# Mutating a minibinder against flagellar assembly factor FliW

The target was flagellar assembly factor FliW from Romboutsia.

Target sequence: MDILFEKGIPGFENYNTFLVEEIKENKNFISMISKDDLNVGFVCVSPFEIKKDYEIELNEDTINELNIKDYKDVLVLSLITLGNSIDTSTVNLRAPIIININNNRGKQLILEDTKYNIKEPLTGSENNASN

Starting binder sequence: QSFLLEPDDDDKAEIKKFIYVMKLLLKNHLIDKGMSGKEAEKKVEKFYKRLLKMLENGAGVKELYKVIDEFIREN

Predicted structure:
Amino acid sequence: MDILFEKGIPGFENYNTFLVEEIKENKNFISMISKDDLNVGFVCVSPFEIKKDYEIELNEDTINELNIKDYKDVLVLSLITLGNSIDTSTVNLRAPIIININNNRGKQLILEDTKYNIKEPLTGSENNASN
Amino acid sequence: QSFLLEPDDDDKAEIKKFIYVMKLLLKNHLIDKGMSGKEAEKKVEKFYKRLLKMLENGAGVKELYKVIDEFIREN
């Protein structure tokens, strides 16, 4: 689906339209690739797959900016950053991407609360049980 | 592991998608470390072409993974 970031994503403000697609059907990895430049993009995961109790409060400005009328239309994505290897990659739980799938509008929200990590281990999700 | 995109060694199209996704992640990794966007793009494009050539020459997913990890460590 094509998602418009009207004000852009911080650090990437020249790229307003992204193609958002699942990378592999049986995995929760999602790509966001700029339609203006295919060399610009991100890999994402649902933060709810990393922390089951993940929750965010959308402020009035975000609700109005994205014209959110029903929270069932909200898709939340968290960006992945490589670590010192592929297997030590992290996910930014503090700066989620918020998408209204009803009107295809998106925004990156910067959470001010320090409850969530910027570099949450991807493989050490919830129970640290991967090993 | 939850992140590991495990393409089938026999599915070149799936492996090419994996390499492309890694290109995006590698570029952003270099930018996060302070490289300019232009310099990062140039470096990862060269590496991306190397990965594609390795695949054409019969490299498997395990070998590609190792080369990507080495790139990350060196940069």
């Amino acid at each position: 689906m094509d998602i418009l970031f009207e004000k852009g994503i911080p650090g990437f403000e020249n790229y307003n339209t992204f193609l958002v697609e699942e990378i592999k059907e049986n995995k929760n990895f999602i790509s966001m690739i700029s339609k203006d430049d295919l060399n610009v993009g991100f890999v994402c995961v649902s933060p709810f797959e990393i922390k089951k109790d993940y929750e965010i409060e959308l402020n009035e400005d975000t609700i109005n900016e994205l014209n959110i009328k029903d929270y069932k239309d909200v898709l939340v994505l968290s960006l992945i950053t490589l670590g010192n290897s592929i297997d030590t990659s992290t996910v930014n739980l503090r700066a989620p991407i918020i998408i209204n799938i009803n009107n295809n509008r998106g925004k990156q929200l910067i959470l001010e609360d320090t409850k969530y990590n910027i570099k949450e281990p991807l493989t050490g999700s919830e129970n640290n049980a991967s090993n | 592991q939850s992140f590991l995109l495990e393409p089938d060694d026999d599915d070149k199209a799936e492996i090419k998608k994996f390499i492309y996704v890694m290109k995006l992640l590698l570029k952003n990794h270099l930018i996060d470390k302070g490289m300019s966007g232009k310099e990062a793009e140039k470096k990862v494009e060269k590496f991306y072409k190397r990965l594609l050539k390795m695949l054409e020459n019969g490299a498997g997913v395990k070998e590609l993974y190792k080369v990507i990890d080495e790139f990350i460590r060196e940069n």

All structures and binding outcomes here are computational estimates, and none was measured.

## Phe3Lys, Leu4Ile and Tyr20Lys

For the Phe3Lys, Leu4Ile and Tyr20Lys variant, predicted binding was far worse than for the starting design. In the binder's N-terminal loop, Phe3 had rested against target Phe29, Ile86 and Leu122, whereas Lys3 only grazed target Lys27. Ile4 reached target Phe29 and Leu122, but binder Leu5 left target Ile23. In helix 1, Tyr20 had contacted target Ile33 and hydrogen-bonded to the backbone of target Leu38, while Lys20 found no lasting partner. Replacing aromatic rings with charges beside nonpolar surfaces was probably costly, though the mutations were not separated.

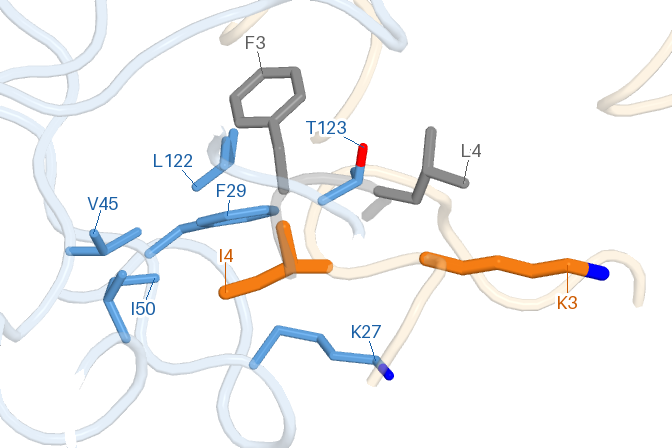
Phe3Lys and Leu4Ile near target Lys27, Phe29 and Leu122, with the old binder overlaid on the new pose, old side chains gray, new ones orange and target residues blue. These views use one predicted model apiece and draw its polar contacts as dashes; the description keeps to bonds found in a majority of the models.

## Leu24Glu

Once Leu24Glu was in the sequence, predicted affinity was lower. Leu24, in helix 1, had lain against target Ile33, Asn39 and Gly41. The pose shifted, leaving Glu24 against target Ile23. Binder Phe3 and Tyr20 found new contacts, but Glu6 lost its backbone hydrogen bond to target Lys24, and Glu14 lost its salt bridge to the same residue. The original site seemed poorly suited to a carboxylate, which is costly to remove from water.

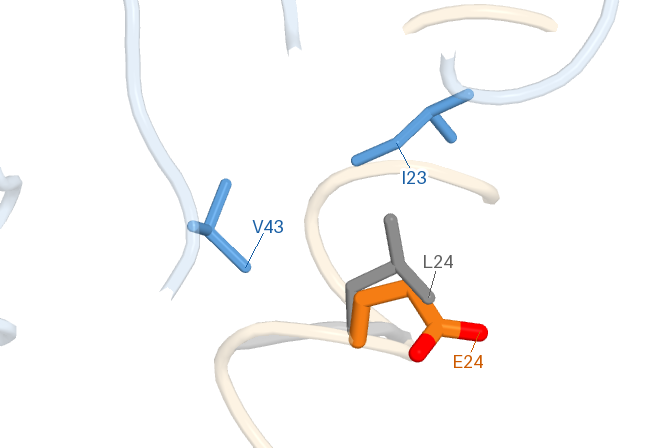
Leu24Glu near target Ile23 and Val43, with the old binder overlaid on the new pose.

## Val21Phe and Asn28Met

The binder was altered by Val21Phe and Asn28Met, and its predicted grip loosened greatly. Both positions lie in helix 1, where Val21 had nestled against target Ile23 and Val43, and Asn28 had hydrogen-bonded to the backbone of target Gly41. The variant could not be placed reliably on the target, so its contacts were unknown. The ring may have been too bulky, and methionine cannot reproduce the amide's hydrogen bond, but either could have been responsible.

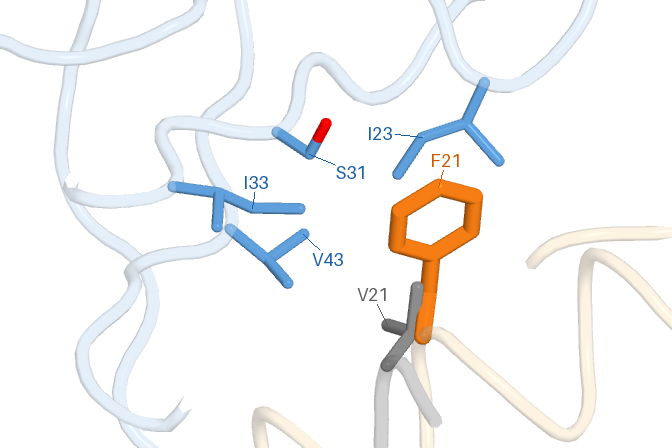
Val21Phe with target Ile23, Ser31, Ile33 and Val43.

## Lys23Gln

The Lys23Gln variant was predicted to bind worse. Lys23, in helix 1, had donated a hydrogen bond to target Asn39, while Gln23 made no persistent contact. Glutamine can also donate hydrogen bonds, so the longer reach or the charge of lysine probably mattered.

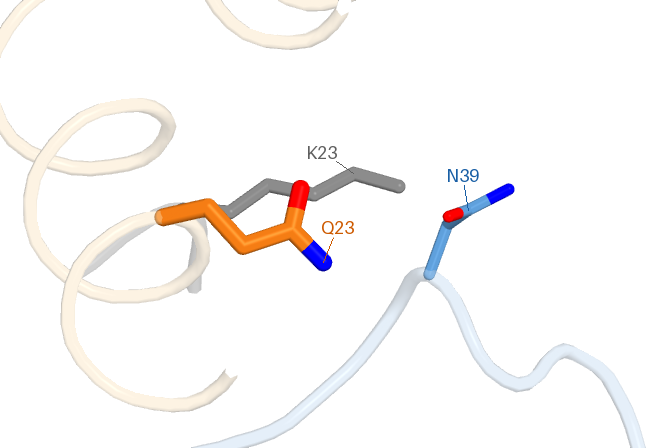
Lys23Gln beside target Asn39.

## Asp69Ser and Arg73Met

With Asp69Ser and Arg73Met in helix 3, computed affinity fell. Asp69 had leaned on target Ser85 and hydrogen-bonded to the backbone of target Ile86, while Arg73 had only brushed target Asn84. Neither replacement stayed in contact. Serine may have been too short to reach the backbone, although the two mutations could not be judged individually.

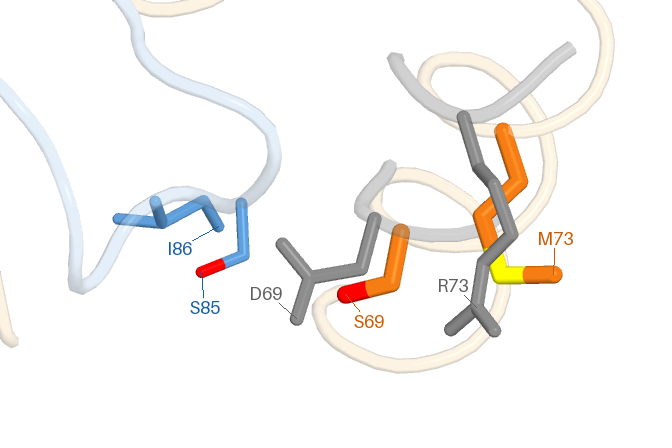
Asp69Ser and Arg73Met near target Ser85 and Ile86.

## Pro7Val and Tyr65Phe

Pro7Val and Tyr65Phe left the modelled grip about as it was, and the starting design remained the best design so far. In helix 3, Phe65 met target Ile86 just as Tyr65 had, suggesting that the hydroxyl was dispensable. In the N-terminal loop, Val7 gave up proline's faint contact with target Lys24, and Leu5 came away from target Ile23 and Phe29 without an evident net cost.

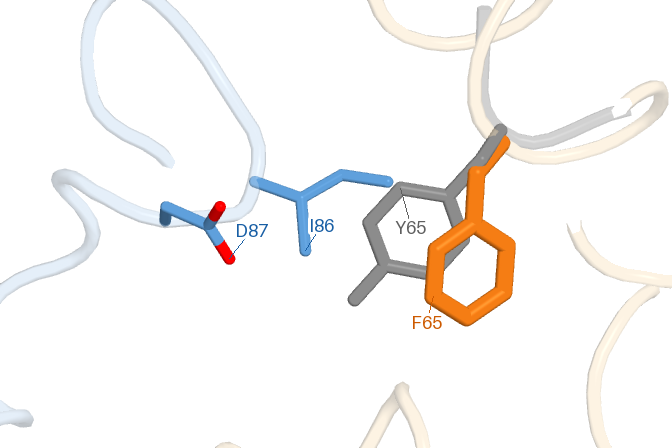
Tyr65Phe near target Ile86 and Asp87.

## Ala59Glu and Ile72Leu

For the Ala59Glu and Ile72Leu variant, predicted binding was better. Binder loop position 59 had no lasting target contact with either side chain. In helix 3, Leu72 kept isoleucine's contacts with target Leu82, Asn84 and Ser85 and also reached target Ile86. Binder His29 exchanged its packing against target Leu82 for a hydrogen bond to that residue's backbone. Leucine's different branching may have fitted this target loop better, though a contribution from Glu59 could not be excluded. Both mutations were carried forward in the new best design so far.

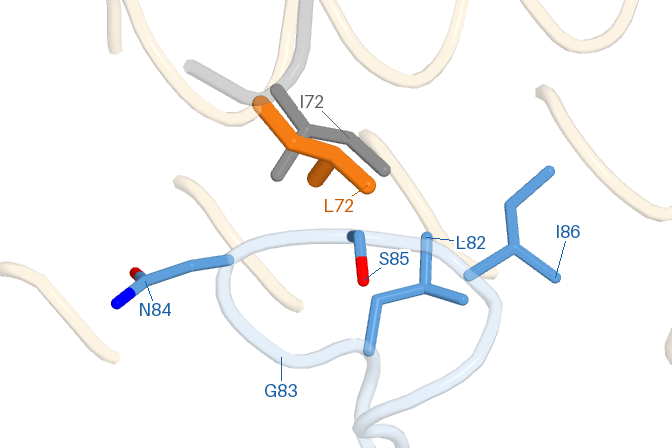
Ile72Leu against the target loop from Leu82 to Ile86.

## His29Arg

Once His29Arg was added to that design, predicted affinity was essentially unchanged. Arg29, in helix 1, kept the hydrogen bond to the backbone of target Leu82 and added bonds to the target's Gly83 backbone and Asn84. The cost of ordering and desolvating a long, charged side chain may have offset them. His29 was retained.

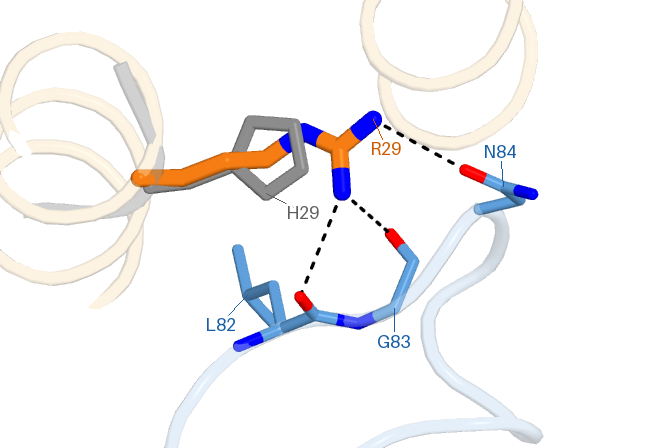
His29Arg beside target Leu82, Gly83 and Asn84.

## Phe3Leu and His29Arg

The binder was altered by Phe3Leu and His29Arg, and its computed grip stayed about the same. In the best design so far, Phe3 only skimmed target Asp87, and Leu3 did likewise. Arg29 repeated its hydrogen bonds to the target loop, while binder Met22 lost contact with target Leu82. The ring at position 3 appeared unnecessary in this pose, but the variant was not adopted.

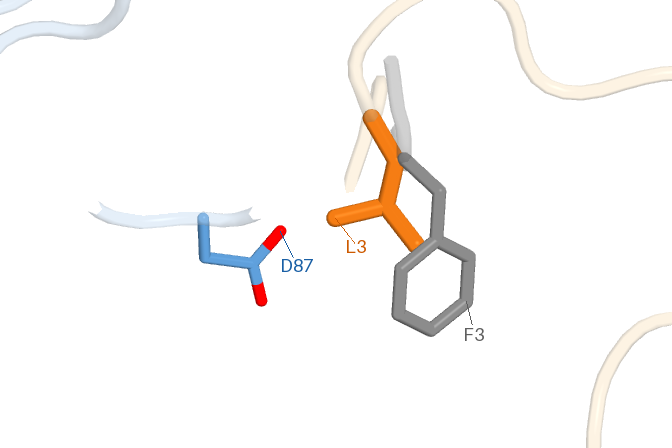
Phe3Leu near target Asp87.

## His29Arg and Glu41Gln

The His29Arg and Glu41Gln variant was predicted to bind worse. Arg29 bonded to the target loop as before. In helix 2, Glu41 had hydrogen-bonded to target Asn39 while sitting near the like charge of target Asp37. Gln41 removed that repulsion and still touched Asn39, but neither it nor binder Lys23 now hydrogen-bonded there. Since His29Arg alone had made little difference, these lost bonds plausibly explained the decline in this combination.

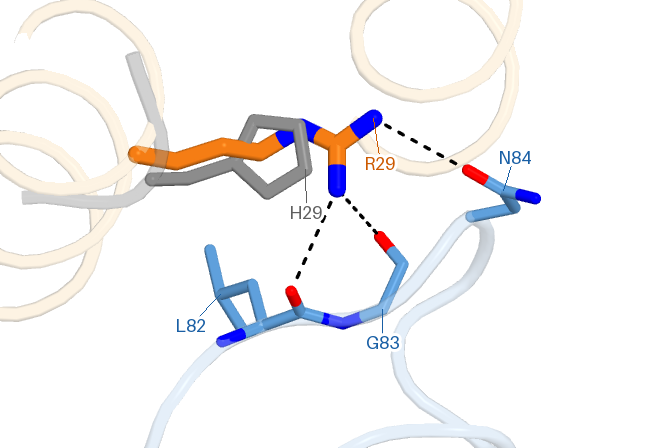
His29Arg with target Leu82, Gly83 and Asn84.

## Phe3Leu, Gly37Lys and Glu41Gln

With Phe3Leu, Gly37Lys and Glu41Gln in place, predicted affinity rose. Leu3 remained marginal, beside target Asp87. In helix 2, Gly37 had made no steady contact, but Lys37 lay against target Phe12 and hydrogen-bonded to the backbone of target Gly11, a pairing suited to lysine's nonpolar stem and charged tip. This time Gln41 kept the hydrogen bond to target Asn39 while shedding the repulsion from target Asp37. Binder Met22 lost contact with target Ile86. The helix 2 changes offered a plausible explanation, though neither was tested alone. All three mutations were carried into the new best design so far.

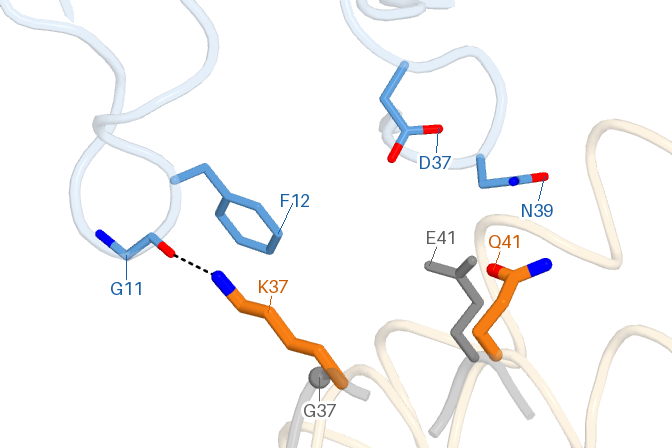
Glu41Gln and Gly37Lys with target Gly11, Phe12, Asp37 and Asn39.

## Leu24Tyr

Leu24Tyr loosened the binder's modelled hold. Tyr24 kept leucine's contacts with target Ile33, Asn39 and Gly41, extended to target Leu38 and Val40, and hydrogen-bonded to the Leu38 backbone. However, binder Tyr20 lost its own bond to that backbone, and binder Lys23 lost its bond to target Asn39. The larger side chain apparently gained contacts at its neighbors' expense. Together with Leu24Glu, this suggested a site suited to a moderately sized nonpolar residue.

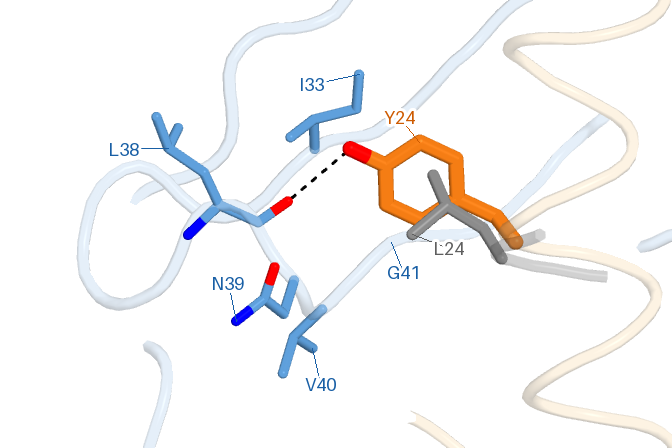
Leu24Tyr with target Ile33, Leu38, Asn39, Val40 and Gly41.

## Lys27Leu

For the Lys27Leu variant, predicted binding was far worse. Lys27, in helix 1, had hydrogen-bonded to the backbone of target Asn39. Leucine has no side-chain donor and hardly reached that residue. Binder Leu24 also lost target Ile33 and Asn39, and Met22 lost target Leu82, although Asn28 and Ile31 gained contacts with target Phe42 and Phe12, respectively. The lysine probably helped seat the surrounding helix.

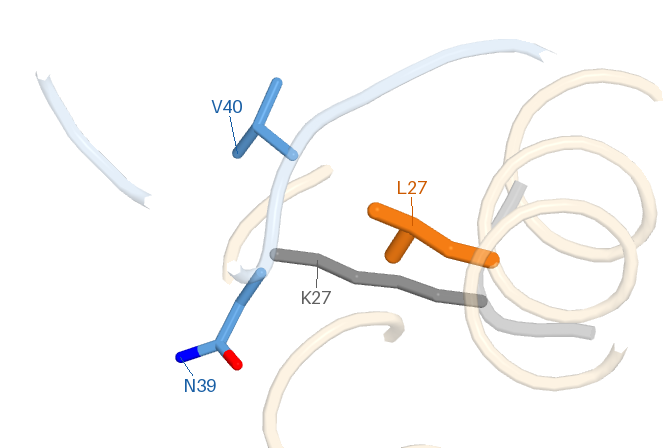
Lys27Leu near target Asn39 and Val40.

## Gln1Met and Leu4Thr

Once Gln1Met and Leu4Thr were in the N-terminal loop, computed affinity was lower. Gln1 had lacked a stable contact, and Met1 merely grazed target Ser125. Leu4 by now rested against target Phe29 and Ile86, whereas Thr4 made only glancing contact with target Asn26 and Phe29. Binder Leu5 also left target Ile23, and Tyr20 left target Ile33. The smaller, more polar threonine likely covered the hydrophobic patch poorly, though its effect was not isolated.

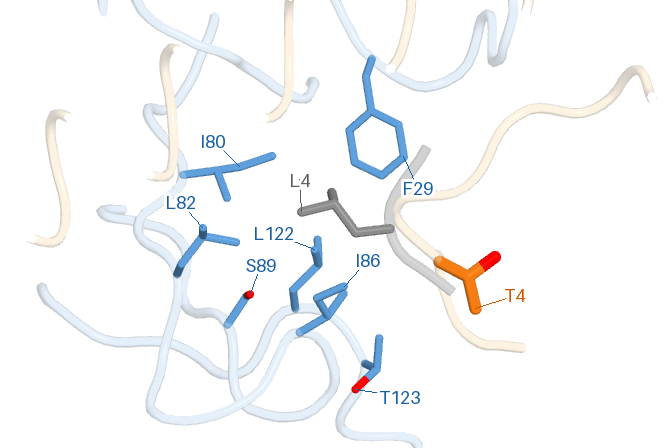
Leu4Thr near target Phe29, Ile80, Leu82, Ile86 and Leu122.

## Leu4Gly and Gln41His

The binder was altered by Leu4Gly and Gln41His, and its predicted grip weakened sharply. Gly4 gave up leucine's packing and only skirted target Lys27 and Phe29. Binder Leu3 picked up target Ile86 and Leu122, and Leu72 also gained Ile86. His41 touched target Asn39 without glutamine's hydrogen bond, and binder Leu24 lost contact with Asn39. Added loop flexibility and the disturbance around Asn39 may both have contributed.

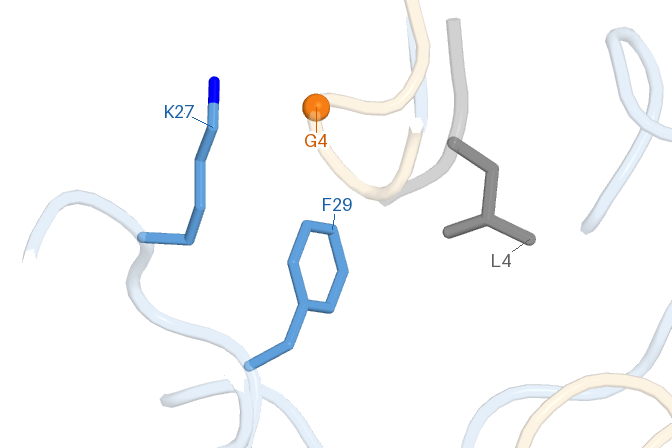
Leu4Gly near target Lys27 and Phe29, with the old binder overlaid on the new pose.

## Val21Leu

The Val21Leu variant was predicted to bind better. Leu21 contacted target Ile23 and Val43, as valine had. Binder Leu4 gained target Ile80, while Glu6 lost its backbone hydrogen bond to target Lys24 and Lys17 left target Ile23. The contacts alone did not explain the gain, but leucine may have filled the nonpolar site more fully, and it generally suits helices better than valine. The mutation was kept.

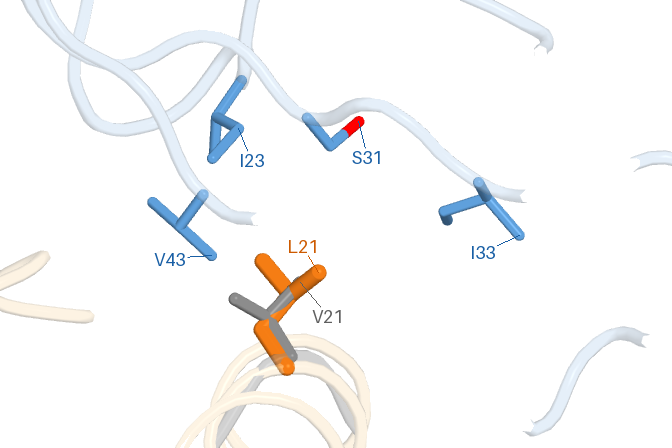
Val21Leu with target Ile23, Ser31, Ile33 and Val43.

## The final design and what FliW favors

The Val21Leu variant was the best design overall, carrying Phe3Leu, Val21Leu, Gly37Lys, Glu41Gln, Ala59Glu and Ile72Leu. It had a confidently modelled interface and was predicted to bind far better than the starting design.

Final sequence: QSLLLEPDDDDKAEIKKFIYLMKLLLKNHLIDKGMSKKEAQKKVEKFYKRLLKMLENGEGVKELYKVIDEFLREN

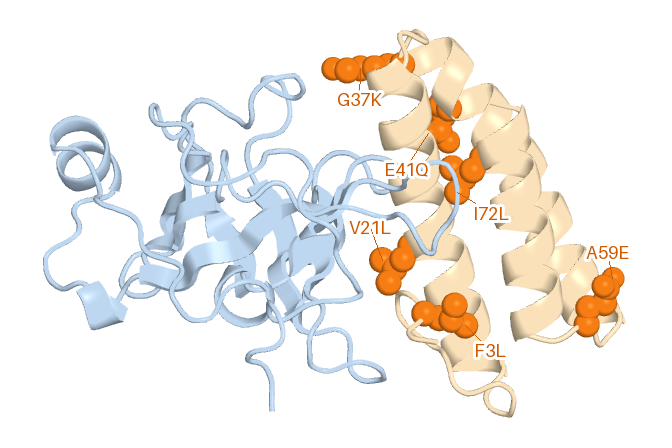
The final complex, with the target pale blue, the binder pale orange and side chains that differ from the start shown as orange spheres.

The predictions favored leucines at binder positions 21, 24 and 25, along the target surface running from Ile23 and Val43 to Gly41 and Leu82. They also favored nonpolar cover for target Phe29, Ile80 and Ile86 from binder Leu4. Along the target's Leu82 to Ile86 loop, the preferred design used Leu72, Asp69 and an aromatic ring at position 65.

The favored polar contacts centered on target Asn39, held by binder Lys23, Lys27 and Gln41. Around them, binder Tyr20, Asn28 and Lys37 bonded to the target backbone at Leu38, Gly41 and Gly11, respectively.

The predictions disfavored glutamate or tyrosine at binder position 24, replacements that broke the lysines' bonds to target Asn39, and combinations that shrank Leu4 or put phenylalanine at position 21. Extra contacts alone were not enough, and looked least useful when they displaced a neighbor's hydrogen bond.